Designing an antibody against a phage VRR-NUC domain protein

A glutamate stands out at this site, a negative charge on a helix beside two methionines, with tyrosines and lysines nearby. The target is a VRR-NUC domain containing protein from an uncultured Caudovirales phage, and the binder is an antibody Fv.

Target: MEMTESEFKDIIIAVAKRYGWLIHHDLPAQNSRGRWGTHIQGDVGFPDLVLLHPVSGKLYIVELKSDKGKLTPGQKRWMMAFENAGIYNTVLKPNDMEYALYLLTNHQI

Starting design: VH: QVQLVETGGGLVQPGGSLRLSCEASEIIFRLYQLTWVRQAPGKGLEWVSLIKVPGTSYLSDSLKGRFTVSRDNSKNTMNLEMNSLRAGDTAVYYCARGSWFHKDMIGVWGQGTTVTVSS VL: AIQLTQSPSSLSASVGDRVTITCQATHDFDDDLNWYQQKPGKAPKLLIYDDDVFMTGVPSRFSGSGFGTTFTFTISSLQPEDIATYFCHQVYSGPAIFGPGTKVEIK

The predicted pose of the binder on its target:
Amino acid sequence: MEMTESEFKDIIIAVAKRYGWLIHHDLPAQNSRGRWGTHIQGDVGFPDLVLLHPVSGKLYIVELKSDKGKLTPGQKRWMMAFENAGIYNTVLKPNDMEYALYLLTNHQI
Amino acid sequence: QVQLVETGGGLVQPGGSLRLSCEASEIIFRLYQLTWVRQAPGKGLEWVSLIKVPGTSYLSDSLKGRFTVSRDNSKNTMNLEMNSLRAGDTAVYYCARGSWFHKDMIGVWGQGTTVTVSS
Amino acid sequence: AIQLTQSPSSLSASVGDRVTITCQATHDFDDDLNWYQQKPGKAPKLLIYDDDVFMTGVPSRFSGSGFGTTFTFTISSLQPEDIATYFCHQVYSGPAIFGPGTKVEIK
Repeated sequence: MEMTESEFKDIIIAVAKRYGWLIHHDLPAQNSRGRWGTHIQGDVGFPDLVLLHPVSGKLYIVELKSDKGKLTPGQKRWMMAFENAGIYNTVLKPNDMEYALYLLTNHQI
Repeated sequence: QVQLVETGGGLVQPGGSLRLSCEASEIIFRLYQLTWVRQAPGKGLEWVSLIKVPGTSYLSDSLKGRFTVSRDNSKNTMNLEMNSLRAGDTAVYYCARGSWFHKDMIGVWGQGTTVTVSS
Repeated sequence: AIQLTQSPSSLSASVGDRVTITCQATHDFDDDLNWYQQKPGKAPKLLIYDDDVFMTGVPSRFSGSGFGTTFTFTISSLQPEDIATYFCHQVYSGPAIFGPGTKVEIK
């Protein structure tokens, strides 16, 4: 499976929109000098996507990776802290497509 | 605080059957991968089974055909059906679950239930 | 067959001693390794995952590291409450693989 992280993200966002999720994500943008254009203050490694279904009230926080991608130390810290706080969060890769679709389509009221 | 509680252990004769149950207090139980791990007296830990989300299950090769694992998300339970039990199946059986973001980590364990296979 | 070995199988040390346990994998999958503590009569408890990342509430005297197929677990200053068996753990294509354990006792 050679789907890029970006291609996978596009699929996840499209499915989430189709099933009624509100989506927050930072779009990485590089200027002419290769720098990303989003400036944030705080701890590095916040997950890629916040998905909130306004009807069911489900909140999913999701990090997207390619199949060979690994979490950074900052991402591990954020994701463990979310889990300890009882806030669902997970990593999705192209090989997790079945699970990803399950999450997005099983938000029922 | 998450708690996993195993039940169903006991004394059984070789060739017999038992059904173990694991009940979780976790509200988002349906999104956890679940595992059974066993430990024979004085021995190390041995993986028994895994249930992924949404529901594909895997059993240790040596236990296929004798054991079946299942989950019921409406009751927050996982079950292990054990048939054709042998003396080598004598162990404490732990229910455990991974983490949401690191499915290969076994982060929460129950207290275990004891299965003794003896004539 | 994929296996983990541990050395030593047991050790006895004094309070305050530095204790080191080694786990060796038969295959280099570039996968990280986890460490569990099991006190007598209790279930295992995850202390360290991905070689060196602490679970919440784990004392700083515990540490882990890994290189290639060799992984170490260290207690920098052994305390009485650290009496336990310690297991390493790795996952390969679904199955959990555990080391045989290292029993740690106080002299």

Every structure and outcome here reflects how a computer model sees the interface, not a laboratory measurement. H: and L: mark the antibody's heavy and light chains, each numbered sequentially, and unprefixed residues belong to the target. Each design is made from, and compared with, the working design, the best so far.

1. What happens with H:R30→D + H:V53→P + H:W100→Y + H:M105→V? Prediction: a loss. In CDR-H3, H:W100 lies along E83 and the G86–Y88 loop, its backbone hydrogen-bonding to E83 and T90. Tyrosine loses those bonds and moves toward M79 and M80, while H:F101 and H:V105 lose touch with M80. H:D30 trades Y60 for Y102, and H:P53 keeps valine's partners. The disturbed CDR-H3 is a plausible cause.

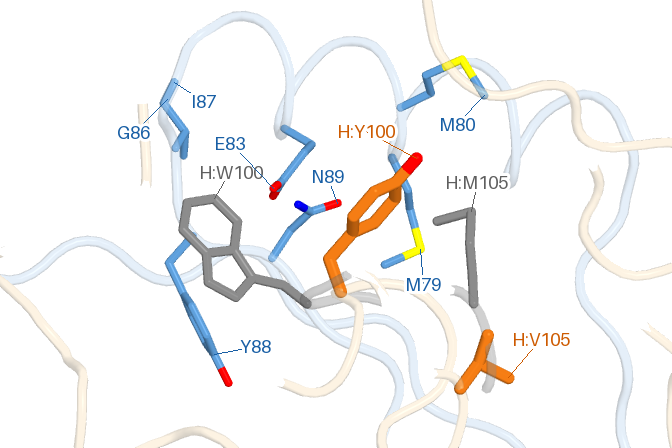
H:W100→Y and H:M105→V near M80, E83 and Y88, with old side chains gray, new ones orange and target residues blue. Dashes in these pictures mark polar contacts in a single prediction; the text goes by what most predictions agree on, which may be fewer bonds.

2. How does H:R30→F + L:V53→L fare? Prediction: a loss. Phenylalanine in CDR-H1 removes a positive charge near K58 and meets Y102, but cannot keep arginine's hydrogen bond to Y60. H:L31 also leaves L103. Closer contact between CDR-L2's L:L53 and K76 apparently does not compensate.

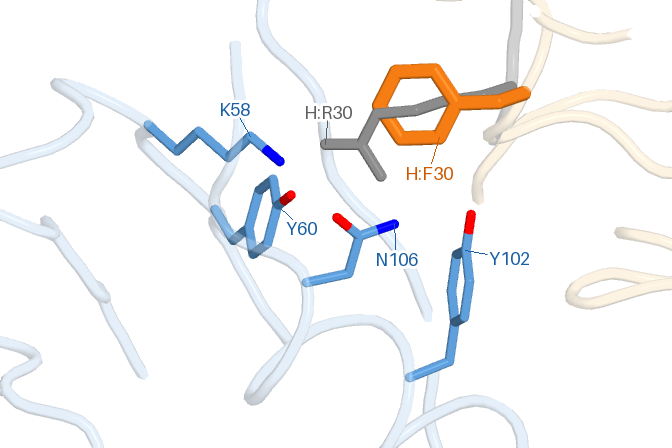
H:R30→F with K58, Y60 and Y102.

3. What comes of H:Y32→N + L:Y49→F + L:D50→E + L:V53→I? Prediction: essentially no change. L:E50 preserves the salt bridge to K76, and L:I53 reaches K76 and M80. Meanwhile, framework residue L:F49 loses M80, and H:N32 gives up a faint contact with E83. These shifts may cancel, and the starting design stays.

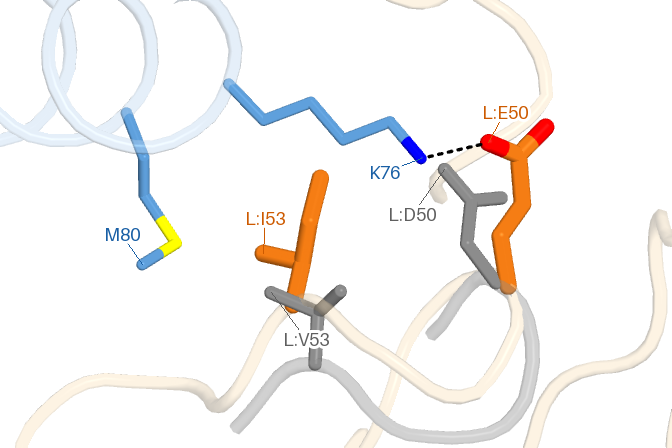
L:V53→I and L:D50→E beside K76 and M80.

4. What does H:I28→E + H:F101→W do? Prediction: a gain. H:I28 only grazes G86 and Y88, whereas glutamate forms a salt bridge with K58. Tryptophan keeps phenylalanine's contacts with L71, M79, M80 and T90, extends to K76 and E83, and offers E83 a hydrogen bond through its ring NH. Either substitution could be responsible, and both enter the working design.

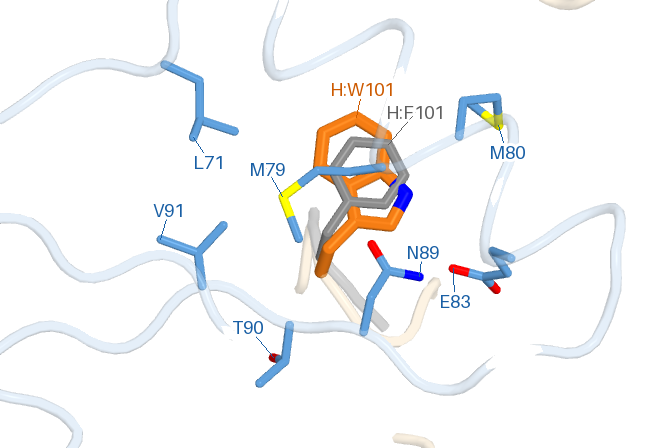
H:F101→W among L71, M79, M80, E83 and T90.

5. Where does H:L31→M + H:V53→T + H:P54→G + L:T56→S lead? Prediction: a loss. H:L31 nestles among Y60, Y88, Y102 and L103, but methionine retains only Y88. In CDR-H2, threonine loses Y102, and glycine has no side chain to meet E98 or Y102. L:S56 drops a marginal contact with N84, and the H:E28 salt bridge disappears. Thinner coverage of the aromatic surface probably contributes.

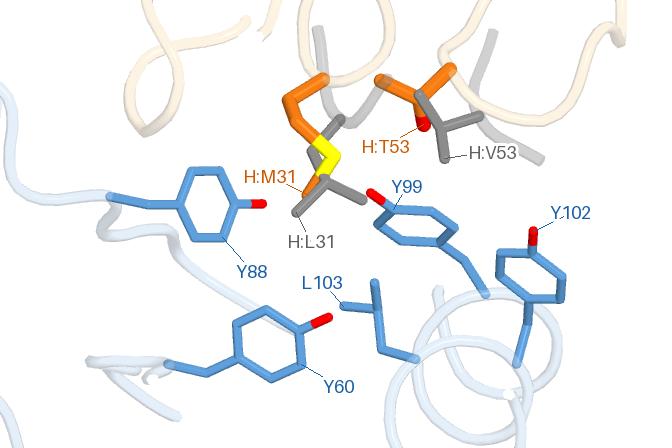
H:L31→M and H:V53→T with Y60, Y88, Y99, Y102 and L103.

6. What is the effect of H:P54→D + L:D50→M? Prediction: a large loss. Aspartate replaces proline's contact with E98 and Y102 by a negative charge close to E98, which likely repels it. Methionine cannot form a salt bridge with K76, although L:D52 takes over that role. H:L31 also slips off Y102 and L103.

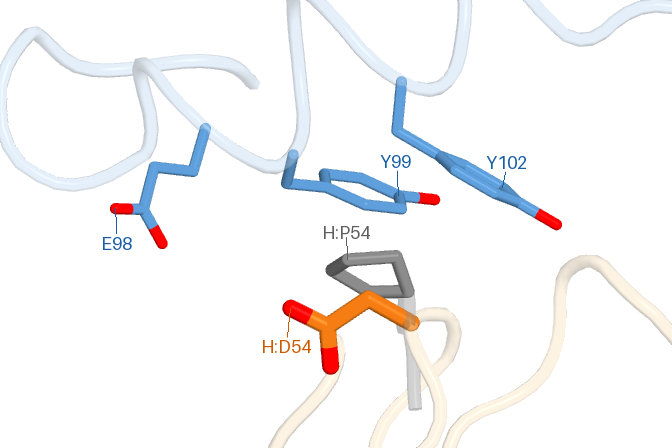
H:P54→D near E98, Y99 and Y102.

7. How does H:P54→L + H:W100→Y compare? Prediction: a loss. Leucine keeps proline's partners, E98 and Y102. Tyrosine preserves the backbone hydrogen bonds to E83 and T90, but its smaller ring misses G86, and H:L31 loses Y102. Reduced coverage of the target loop may matter.

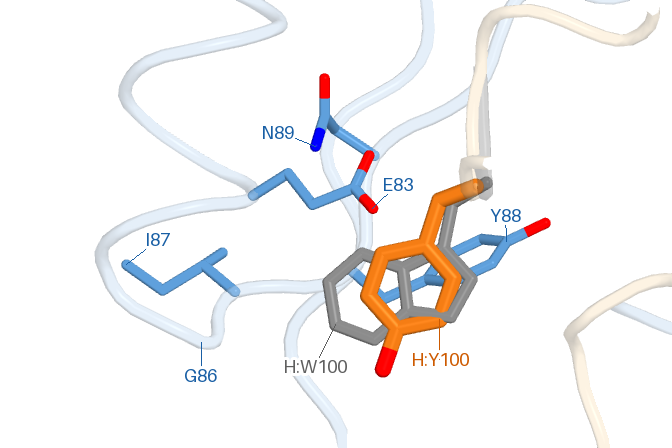
H:W100→Y beside E83 and the G86–Y88 loop.

8. And H:G55→N + H:W100→Y? Prediction: again a loss. Position H:55 in CDR-H2 makes no lasting target contact with either residue, while tyrosine once more misses G86. Suspicion falls on the smaller ring, though replacing a flexible glycine could act indirectly, and H:P54 does lose E98.

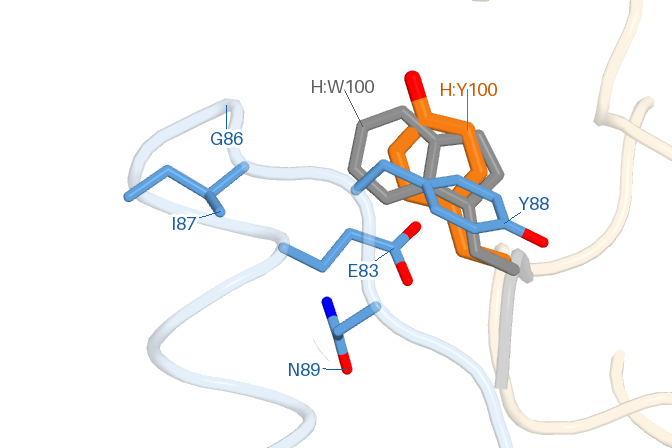
H:W100→Y with E83, G86, I87 and Y88.

9. What follows from H:P54→L + H:W101→P? Prediction: the result is a loss. Leucine again holds E98 and Y102. Proline, however, only brushes L71, T90 and V91, giving up tryptophan's contacts with the K76–E83 helix, and the antibody shifts position. Emptying this pocket is the likelier cause.

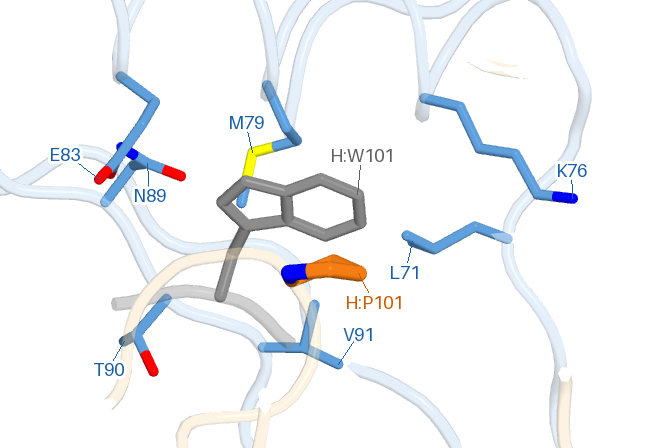
H:W101→P with L71, K76, M79, E83 and T90.

10. What about H:V53→Y + H:W101→H? Prediction: a large loss. Tyrosine contacts Y99 and Y102, as valine does. Histidine, smaller and more polar than tryptophan, keeps just a faint touch on T90, and H:Y32 loses its hydrogen bond to E83. An aromatic ring alone seems insufficient at H:101, though the added bulk at H:53 may also cost something.

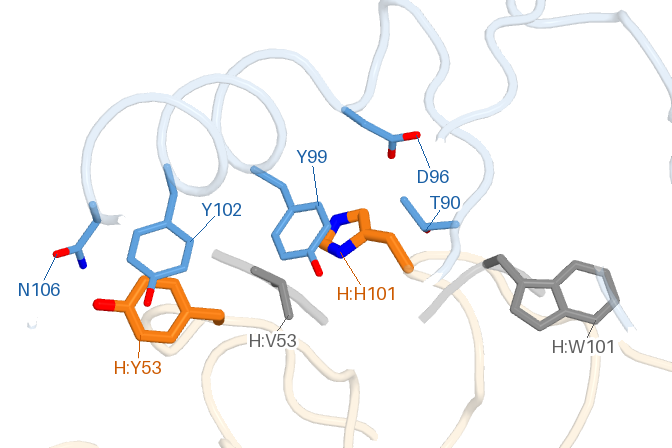
H:W101→H and H:V53→Y with T90, Y99 and Y102, the old binder overlaid on the new pose.

11. How does H:R30→E + H:Y32→R + H:P54→L + H:I106→L turn out? Prediction: a gain. H:R32 turns a hydrogen bond with E83 into a salt bridge. H:E30 surrenders arginine's bonds to Y60 and the N106 backbone, but removes a positive charge from near K58. H:L54 keeps E98 and Y102, H:106 stays off the target, and H:W101 switches its hydrogen bond from E83 to the M79 backbone. Better charge matching is a reasonable explanation, and all four substitutions join the working design.

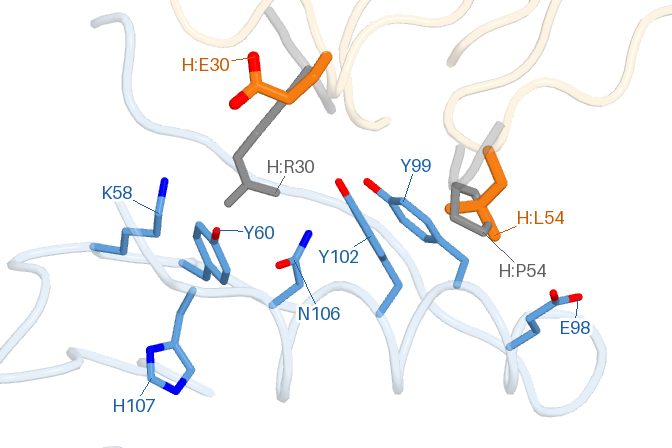
H:P54→L and H:R30→E with K58, Y60, E98 and Y102.

12. What results from H:V53→L + L:D30→E? Prediction: about level. Leucine meets Y99 and Y102 just as valine does. In CDR-L1, glutamate lets the salt bridge with K70 fade to a glancing contact, suggesting that this bridge is dispensable. The working design is unchanged.

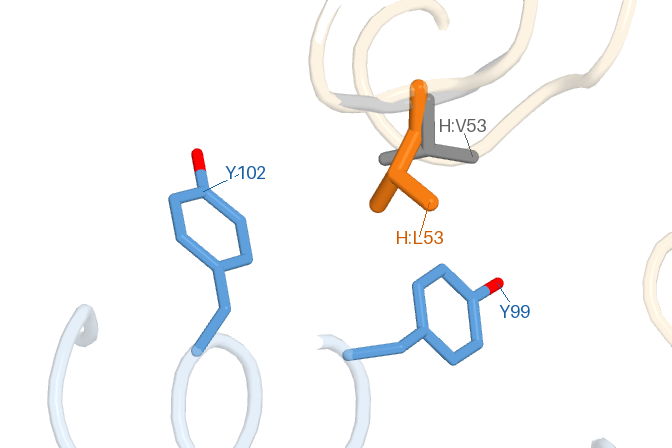
H:V53→L beside Y99 and Y102.

13. What does H:R32→L + H:V53→P + H:W100→Y + L:V53→F bring? Prediction: a loss. Uncharged leucine forfeits the E83 salt bridge, proline loses Y102, and tyrosine's ring rests only against Y88. L:F53 gains contact with P73 and K76, apparently too little to offset these changes.

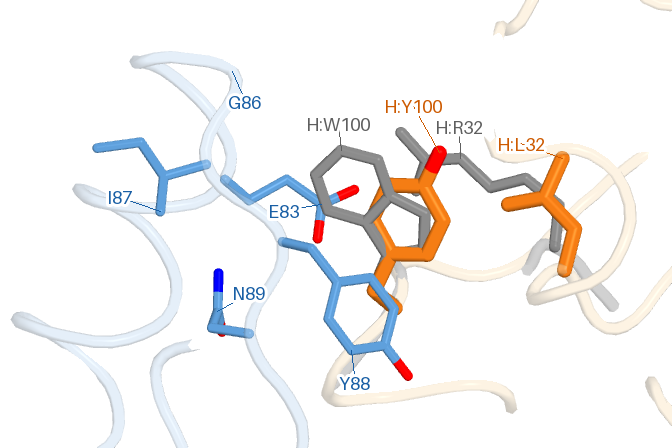
H:W100→Y and H:R32→L with E83 and the G86–Y88 loop.

14. How does H:L54→I + H:G98→N perform? Prediction: this pair yields a gain. Isoleucine, branched nearer the backbone, adds Y99 to its contacts with E98 and Y102. H:N98 itself only skims E83, but its CDR-H3 neighbors rearrange: H:S99 and H:W101 hydrogen-bond to E83, while H:R97 loses its salt bridge there. Either change may help, and the working design takes both.

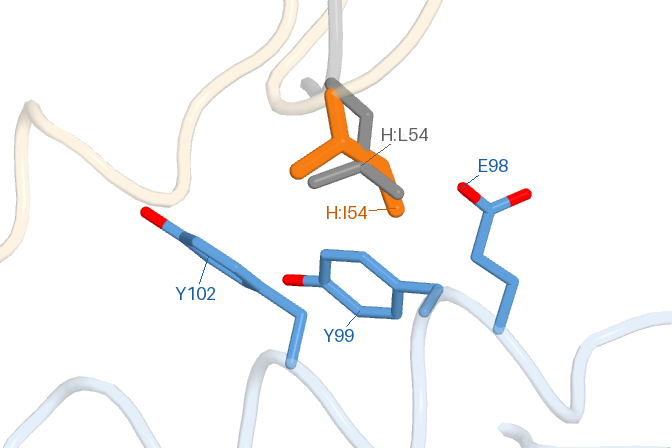
H:L54→I with E98, Y99 and Y102.

15. What happens with H:V53→A + L:D50→P? Prediction: a loss. Alanine seems too short for the tyrosine pair, leaving Y102 and scarcely reaching Y99. Proline gives up the K76 salt bridge, which passes to L:D51, and H:W101 loses its bond to the M79 backbone.

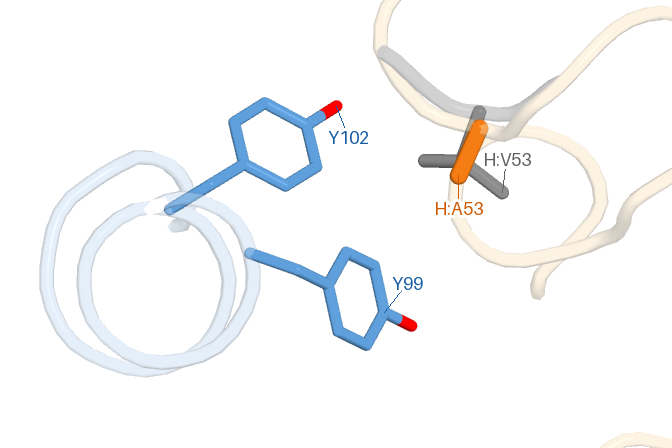
H:V53→A near Y99 and Y102.

16. What comes of H:V53→P + H:W100→Y? Prediction: a loss. Proline keeps Y99 but not Y102. Tyrosine retains E83 and Y88, losing G86, I87 and the backbone hydrogen bond to T90. Both patches are less well covered, so either could account for the result.

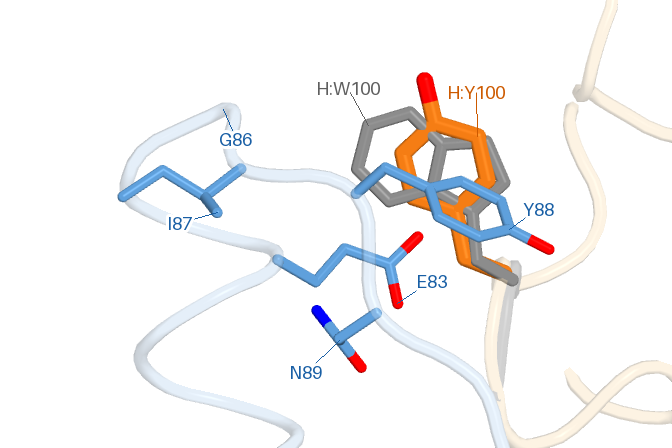
H:W100→Y alongside E83, G86, I87 and Y88.

Design 14 is the best overall, a large predicted gain over the start with a confidently modelled interface. It carries H:I28→E + H:R30→E + H:Y32→R + H:P54→I + H:G98→N + H:F101→W + H:I106→L. In its final model, H:E30 joins H:E28 in pairing with K58.

Final design: VH: QVQLVETGGGLVQPGGSLRLSCEASEIEFELRQLTWVRQAPGKGLEWVSLIKVIGTSYLSDSLKGRFTVSRDNSKNTMNLEMNSLRAGDTAVYYCARNSWWHKDMLGVWGQGTTVTVSS VL: AIQLTQSPSSLSASVGDRVTITCQATHDFDDDLNWYQQKPGKAPKLLIYDDDVFMTGVPSRFSGSGFGTTFTFTISSLQPEDIATYFCHQVYSGPAIFGPGTKVEIK

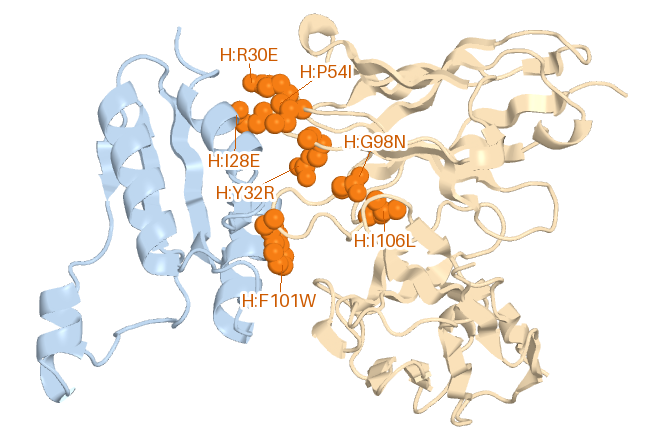
The final complex, with the target pale blue, the binder pale orange and side chains that differ from the start as orange spheres.

What does this target want from a binder? No substitution was tested alone, so the advice rests on patterns. The predictions favor two tryptophans in CDR-H3: H:W100 along the G86–Y88 loop, and H:W101 among L71, M79, M80 and T90. They also favor branched hydrophobic side chains against the tyrosine-rich surface, with leucine at H:31, valine or leucine at H:53 and isoleucine at H:54. Around these, the preferred charges complement the target: arginine at H:32 for E83, glutamates at H:28 and H:30 for K58, and an acid at L:50 for K76.

The predictions argue against smaller rings at H:100 or H:101, since every design with tyrosine at the former, or proline or histidine at the latter, shows a loss. They likewise discourage alanine, threonine or proline at H:53, and glycine or an acid at H:54, which faces E98.